# Mutations in a nanobody designed against a DUF4286 family protein

The target was a DUF4286 family protein from a Chitinophagaceae bacterium.

Target sequence: MIVYNITMQVSWAVHVAWRQWLADEYLPAILATGLFTHYQLVRVMEVDEEEGATYAMQLYSSDIQTFREFRNSHLPGLQNIERNLWGDNVFSFNSLMEVIN

Starting nanobody, numbered sequentially along the chain: EVQLVESGGGLVQPGGSLRLSCTTSTSLSGIIVMGWYRQAPGKQRELVASITSSGITYYADSMKGRFTISRDNARNTVFLEMNNLTTEDTAVYYCNAFVRIGEAQGMAYWGQGTQVTVSS

In silico complex, binder last:
């Protein structure tokens, strides 16, 4: 089980619009690829929130090959949409992780 | 547990049309995105088309213009209209729904699949 974690720092100036877009457009577009089995959206606590809020979207794929399909075929387009819409008001970084049992 | 039931598959000649239906055991209002995926023998499962709760549609490039996805919230049903079918469209077609579970989580559910065979 692979976890693709996207951490997003969102300025207060766009926060309300960004939350609506994430729920109505971005998350559905990611899930519509069919390459993830479940997701969790969380707000990161105990961080500096003077400039905005920090969120993490945790996307679970069944294996590394399924994640690589997402990265190679879908992720660049999704990142372009995010950058074009929000610019410097949203800063994102990601981690690729494996579920340990 | 969400149940998905596909119907409408079958045998059709090249150039023909089919309409697939997927009925859910839950209201479509609780579904983030729902759609159709297909798997031909020896190939990976691929997106055909999907539709969000707000009505935004996604199509694989090869299906664009030939296939139409739509939803009927009153019947908890999503449809795939497939036109100008070719032998390359022969596959098992699976319904998938990504369902919200709680305020900030969701899971994918799959149907059993329906066979579509395009043969002269």

All structures were computed models of the target–binder complex, and all binding outcomes were predictions drawn from them rather than measurements.

## 1. Phe98→Tyr + Ala104→Ser

The Phe98→Tyr + Ala104→Ser form of the binder was predicted to grip the target far less tightly than the starting design. In CDR3, Phe98 had packed against target Leu31, Phe36, Thr37, His38 and Tyr39. Tyrosine kept Leu31 and Phe36 and hydrogen-bonded to the Phe36 backbone, but lost the strand residues Thr37 to Tyr39. Ser104 retained alanine's contacts with target Leu41. Elsewhere, binder Ser50 replaced Tyr37 in bonding to the target's Ala32 backbone, and binder Met107 left target His38.

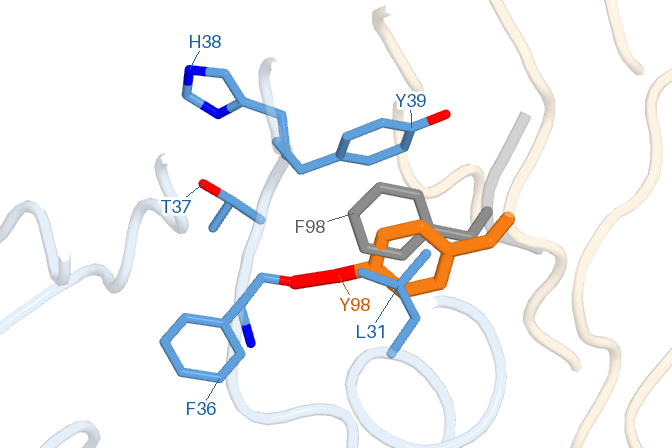
Phe98→Tyr beside target Leu31 and Phe36 to Tyr39, with the old side chain gray, the new one orange and target residues blue. Only one of the repeated predictions is pictured each time, with dashes for its possible hydrogen bonds; the description keeps to bonds found in a majority of the models.

## 2. Ala104→Ser

With Ala104→Ser alone, predicted affinity rose, and this mutant became the running best. Like alanine, serine packed on target Leu41 and formed a backbone-to-backbone hydrogen bond with it, so the contacts did not explain the gain. The result did point to Tyr98 as the liability in the first mutant.

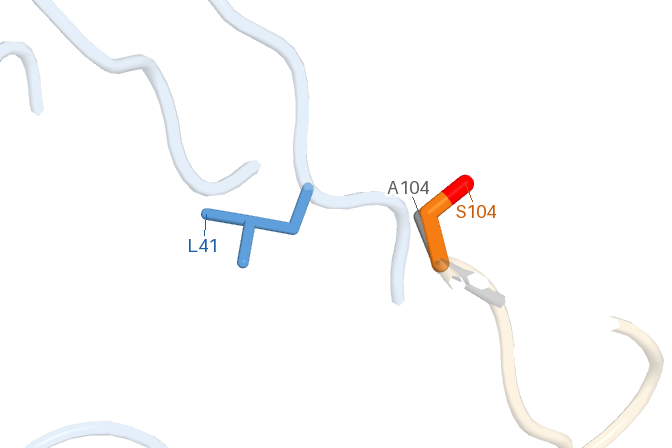
Ala104→Ser beside target Leu41.

## 3. Met34→Ile + Met107→Tyr

Modelled binding after Met34→Ile + Met107→Tyr was better than that of the running best, and both mutations were carried forward. CDR1 position 34 made no consistent target contact with either residue. In CDR3, Tyr107 packed on target His38, as methionine had. An aromatic ring may suit histidine better than a flexible chain does, but neither mutation was tested alone.

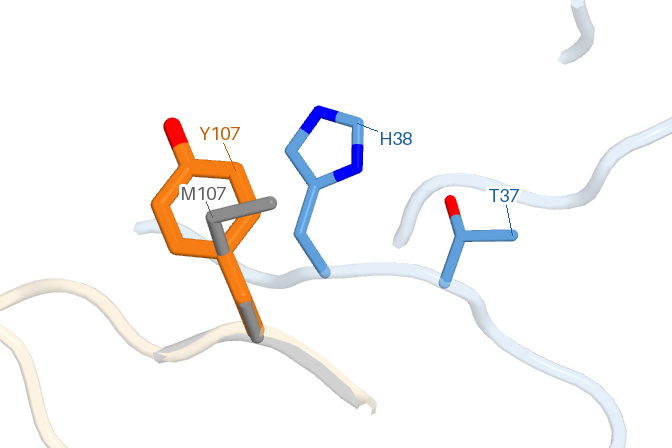
Met107→Tyr beside target Thr37 and His38.

## 4. Phe98→Arg

The Phe98→Arg form was expected to hold the target much more weakly than the running best. It could not be placed reliably on the target, so its contacts were unknown. Burying a charge where phenylalanine had lain against target Leu31, Phe36 and the adjoining strand was probably costly.

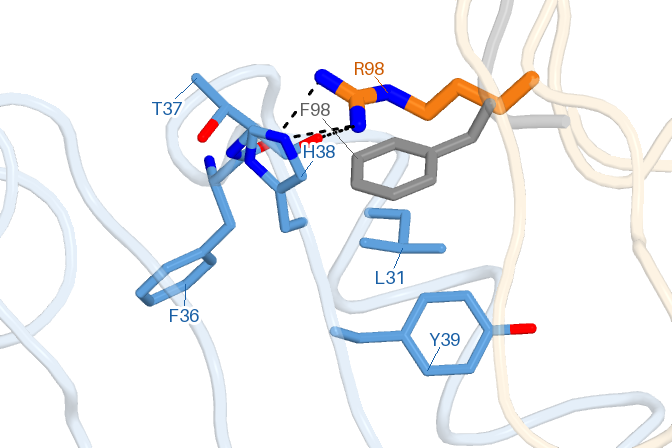
Phe98→Arg with target Leu31 and Phe36 to Tyr39.

## 5. Phe98→Ser + Tyr107→Pro

With Phe98→Ser + Tyr107→Pro, computed affinity fell sharply, and no dependable binding geometry emerged. Serine lacked the bulk to replace the Phe98 ring. Proline removed the ring that had met target His38, and may have distorted a stretch of CDR3 bonded to the target's backbone. Either mutation could have been responsible.

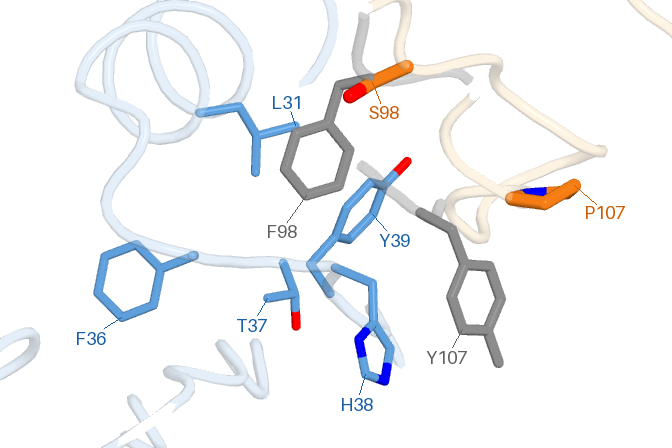
Phe98→Ser + Tyr107→Pro with target Leu31 and Phe36 to Tyr39.

## 6. Ser50→Arg

Predicted binding after Ser50→Arg was far worse than that of the running best. This CDR2 serine had only grazed target Ala32. Arginine packed on the target's helical Ala29 and Ala32, while binder Tyr58 lost both and binder Val33 gained target Pro28. The long, charged chain apparently displaced an aromatic ring better suited to this nonpolar surface.

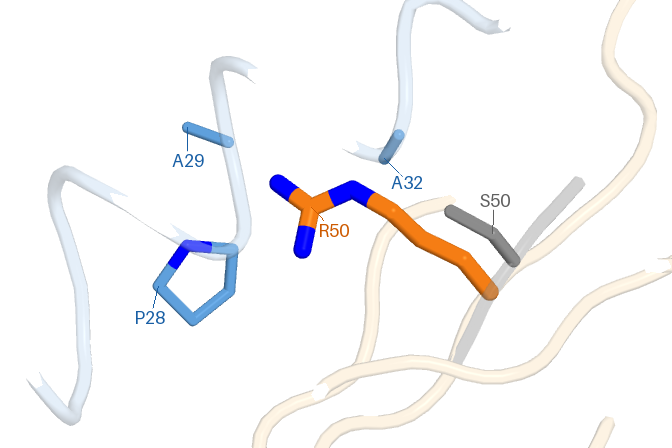
Ser50→Arg beside target Pro28, Ala29 and Ala32.

## 7. Gly106→Arg + Tyr107→Leu

The Gly106→Arg + Tyr107→Leu form was predicted to grip far less tightly, and its position on the target was uncertain. Gly106 had bonded backbone to backbone with target Tyr39, a close approach that may have left little room for a side chain. The simultaneous loss of the ring against target His38 prevented assigning a cause.

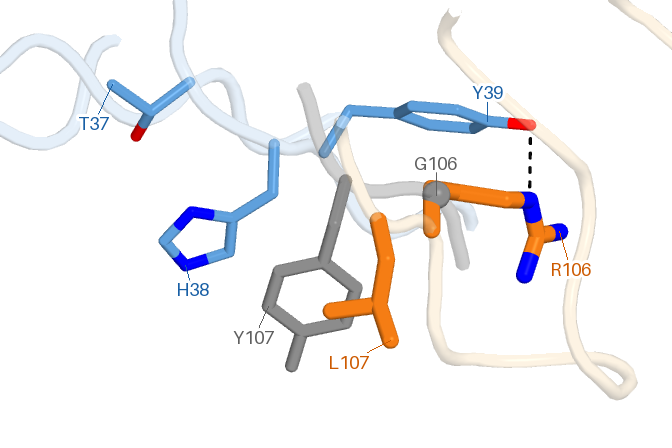
Gly106→Arg + Tyr107→Leu with target Thr37, His38 and Tyr39.

## 8. Phe98→Glu + Gln105→Asn

With Phe98→Glu + Gln105→Asn, expected affinity dropped steeply, and the modelled complex was too uncertain to interpret. Glutamate, like arginine, put a charge at a position that seemed to need nonpolar packing. Asparagine also shortened a CDR3 side chain that had rested on target Gln40, with unknown effect.

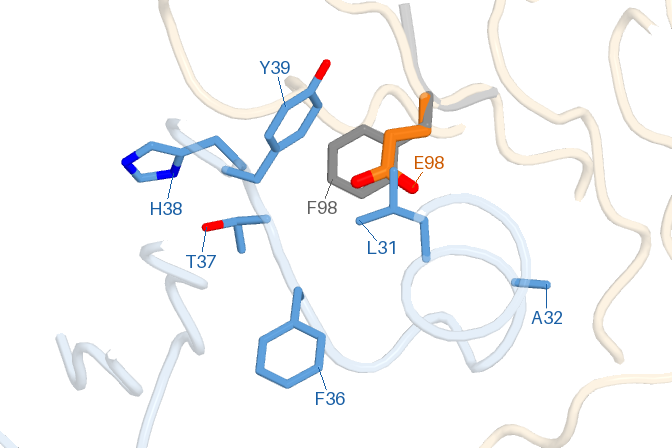
Phe98→Glu, laid onto the earlier design's pose, with target Leu31, Ala32 and Phe36 to Tyr39.

## 9. Phe98→Tyr + Gln105→Ile

Computed binding after Phe98→Tyr + Gln105→Ile was much poorer than that of the running best. Tyr98 again bonded to the target's Phe36 backbone and lost Thr37, His38 and Tyr39, suggesting that the hydroxyl drew the ring away from the strand. Ile105 still packed on target Gln40, but the hydrogen bond from its backbone to target Tyr39 was gone, which may have added to the loss.

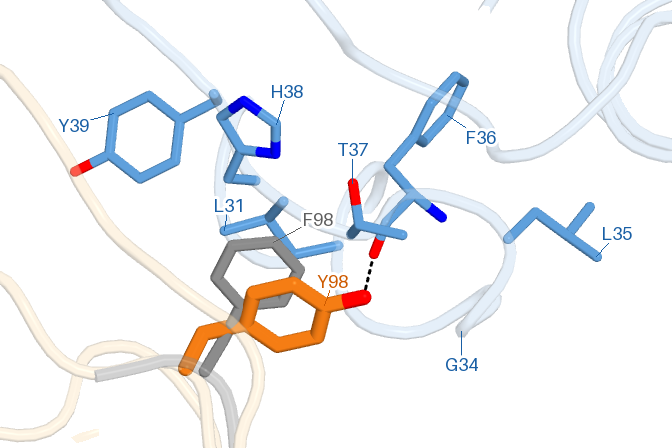
Phe98→Tyr beside target Leu31 and Gly34 to Tyr39.

## 10. Ile32→Tyr + Val33→Trp

The Ile32→Tyr + Val33→Trp form was predicted to grip about as tightly as the running best, and was not retained. In CDR1, Tyr32 kept isoleucine's contacts with target Pro28, Leu31 and Tyr39, added Ala23 and Leu27, and bonded to the Ala23 backbone. Trp33 kept target Ala32 but exchanged Leu31 for Pro28. Binder Ile56 gained target Asp24, whereas binder Tyr58 lost Ala29 and Ala32, and binder Phe98 lost Phe36. Gains and losses seemed to cancel.

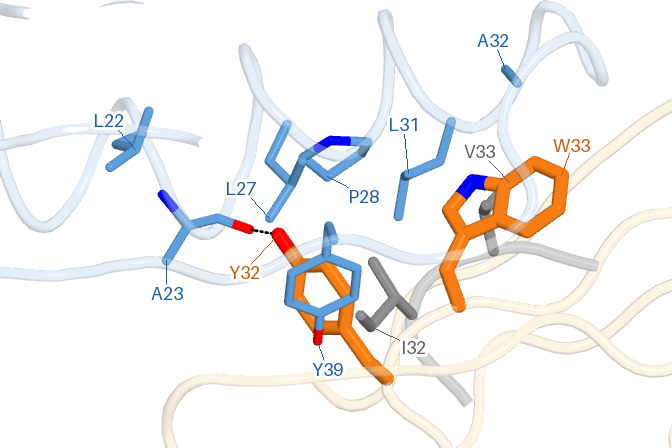
Ile32→Tyr + Val33→Trp beside target Leu22, Ala23, Leu27, Pro28, Leu31, Ala32 and Tyr39.

## 11. Thr52→Ser

With Thr52→Ser, modelled affinity rose, giving a new running best. This CDR2 threonine had packed on target Pro28, whereas serine only brushed Pro28 and Asp24. Binder Tyr58 now reached Pro28, so removing a methyl group may have let the aromatic ring settle more fully onto the helix.

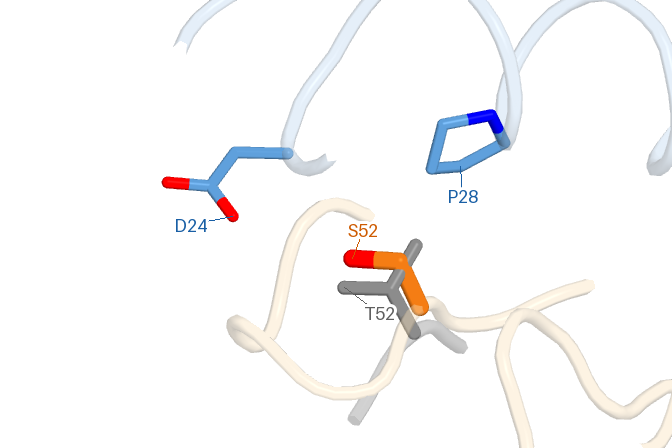
Thr52→Ser beside target Asp24 and Pro28.

## 12. Arg100→Phe

Predicted binding after Arg100→Phe fell well below that of the running best. This CDR3 arginine had hydrogen-bonded to target Tyr39 in the starting design, but by now met it only marginally, as did phenylalanine. However, the backbone of binder Gln105 lost its bond to Tyr39, so arginine may have been supporting the loop's shape.

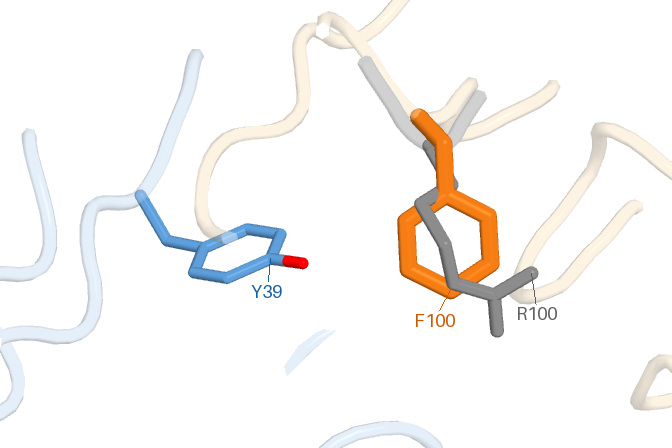
Arg100→Phe beside target Tyr39.

## 13. Ile32→Val

The Ile32→Val form was expected to hold the target about as tightly as the running best, which was kept. Valine preserved the packing on target Pro28, Leu31 and Tyr39, so isoleucine's extra carbon appeared dispensable on this hydrophobic patch.

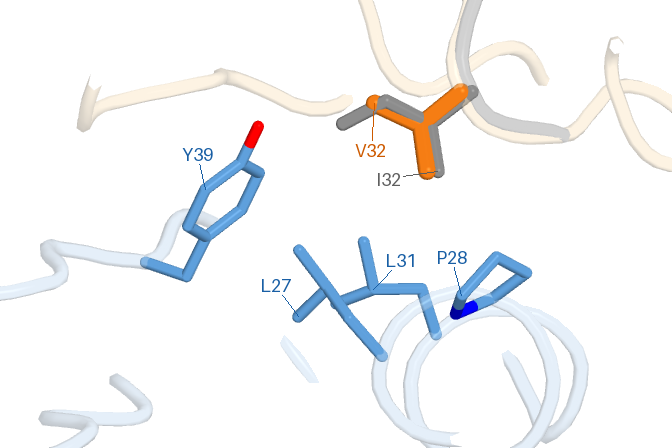
Ile32→Val beside target Leu27, Pro28, Leu31 and Tyr39.

## 14. Tyr58→Phe

With Tyr58→Phe, computed affinity stayed roughly where it was, and tyrosine was retained. Both CDR2 rings covered target Pro28, Ala29 and Ala32, implying that the ring did the work and the hydroxyl added little.

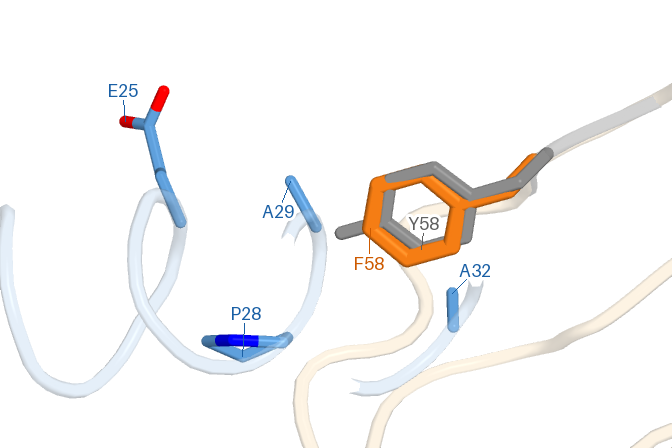
Tyr58→Phe beside target Glu25, Pro28, Ala29 and Ala32.

## 15. Val33→Trp

Modelled binding after Val33→Trp was far worse than that of the running best, with no trustworthy placement on the target. Valine had fitted against target Leu31 and Ala32, where tryptophan was plausibly too bulky. It had been tolerated earlier alongside binder Tyr32 and Thr52, so its cost evidently depended on the surrounding residues.

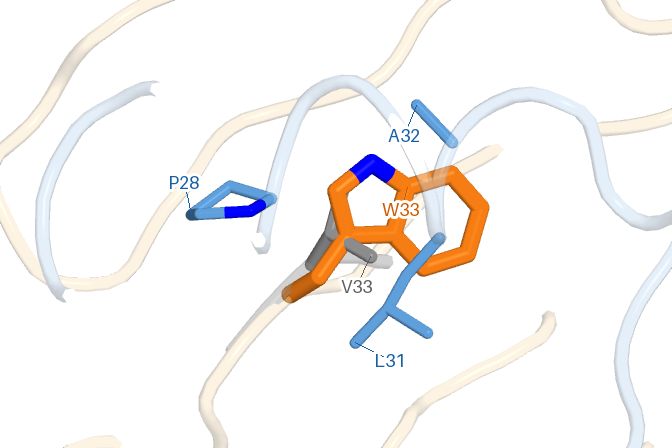
Val33→Trp with target Pro28, Leu31 and Ala32.

## 16. Ser50→Arg + Gly106→Glu

The Ser50→Arg + Gly106→Glu form was predicted to grip much less tightly, and its binding mode remained unresolved. Arg50, near target Ala32, had already been unfavorable alone. Glutamate may also have crowded the backbone pairing with target Tyr39, but its separate effect could not be judged.

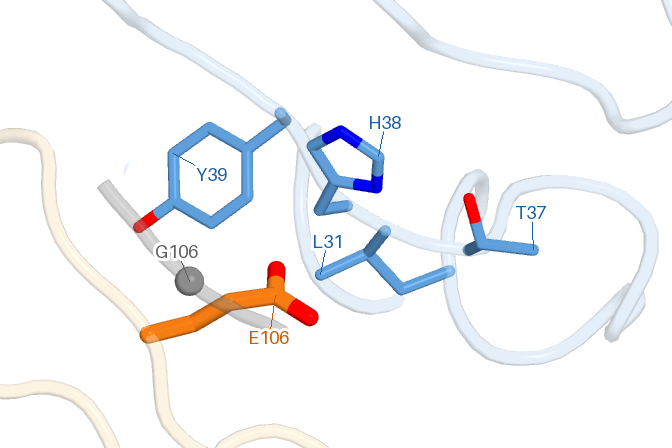
Gly106→Glu with target Leu31, Thr37, His38 and Tyr39.

## 17. Ser54→Asn

With Ser54→Asn, expected affinity was essentially unchanged, and serine was kept. Both small polar residues made only glancing contact with target Asp24, consistent with a CDR2 position at the rim of the interface.

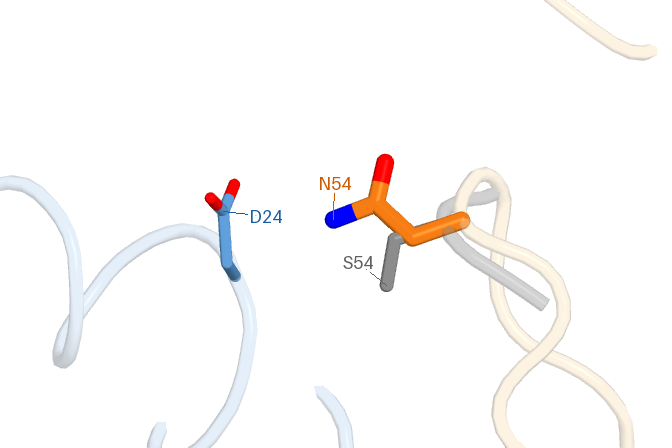
Ser54→Asn beside target Asp24.

## 18. Phe98→Leu + Ser104→Val

Computed binding after Phe98→Leu + Ser104→Val was far weaker than that of the running best, and the model gave no reliable contacts. Leucine was nonpolar but lacked the flat ring that had spanned target Leu31 and Phe36 to Tyr39. Branched valine may also have disturbed the backbone bond from position 104 to target Leu41; the effects were not separated.

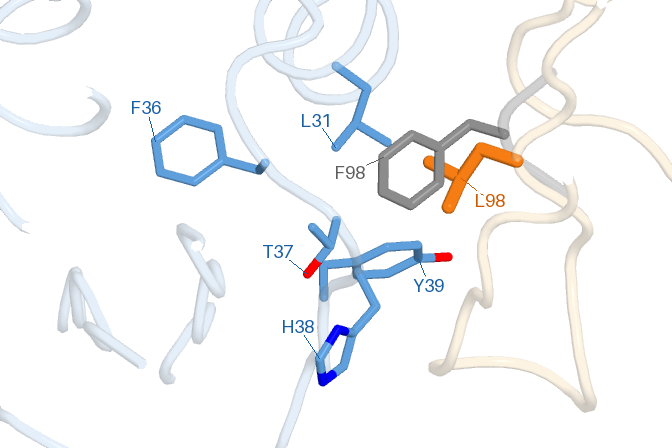
Phe98→Leu with target Leu31 and Phe36 to Tyr39.

## The final design and the target's preferences

The best design overall carried Met34→Ile + Thr52→Ser + Ala104→Ser + Met107→Tyr. It was predicted to bind far better than the starting nanobody, with a confidently modelled interface.

Final sequence: EVQLVESGGGLVQPGGSLRLSCTTSTSLSGIIVIGWYRQAPGKQRELVASISSSGITYYADSMKGRFTISRDNARNTVFLEMNNLTTEDTAVYYCNAFVRIGESQGYAYWGQGTQVTVSS

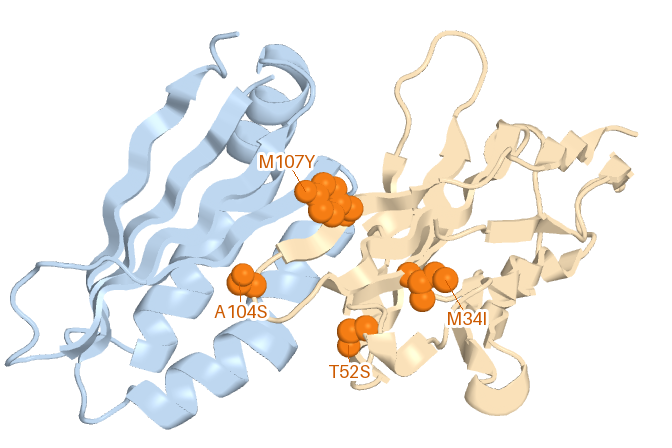
The final complex, with the target pale blue, the binder pale orange and side chains differing from the start as orange spheres.

The predictions favored a binder that engaged both the target's helix and its neighboring strand. Binder Phe98 bridged the two, and every mutant replacing it fared far worse, although only arginine was tested alone. On the helix, the models favored isoleucine or valine at binder position 32, a compact Val33, and tyrosine or phenylalanine at 58, with serines at 50 and 52 apparently leaving room for that ring. The binder's framework Tyr37 bonded to the target's Ala32 backbone, and binder Ile56 rested on target Glu25.

Along the strand, the favored design paired the backbones of binder Ser104, Gly106 and Ala108 with target Leu41, Tyr39 and Thr37, respectively, while binder Gln105 and Tyr107 packed on target Gln40 and His38. Serine was preferred to alanine at 104, and arginine to phenylalanine at 100. The predictions argued against charge or an added hydroxyl at 98, arginine at 50, tryptophan alone at 33 and, less certainly, long side chains at 106.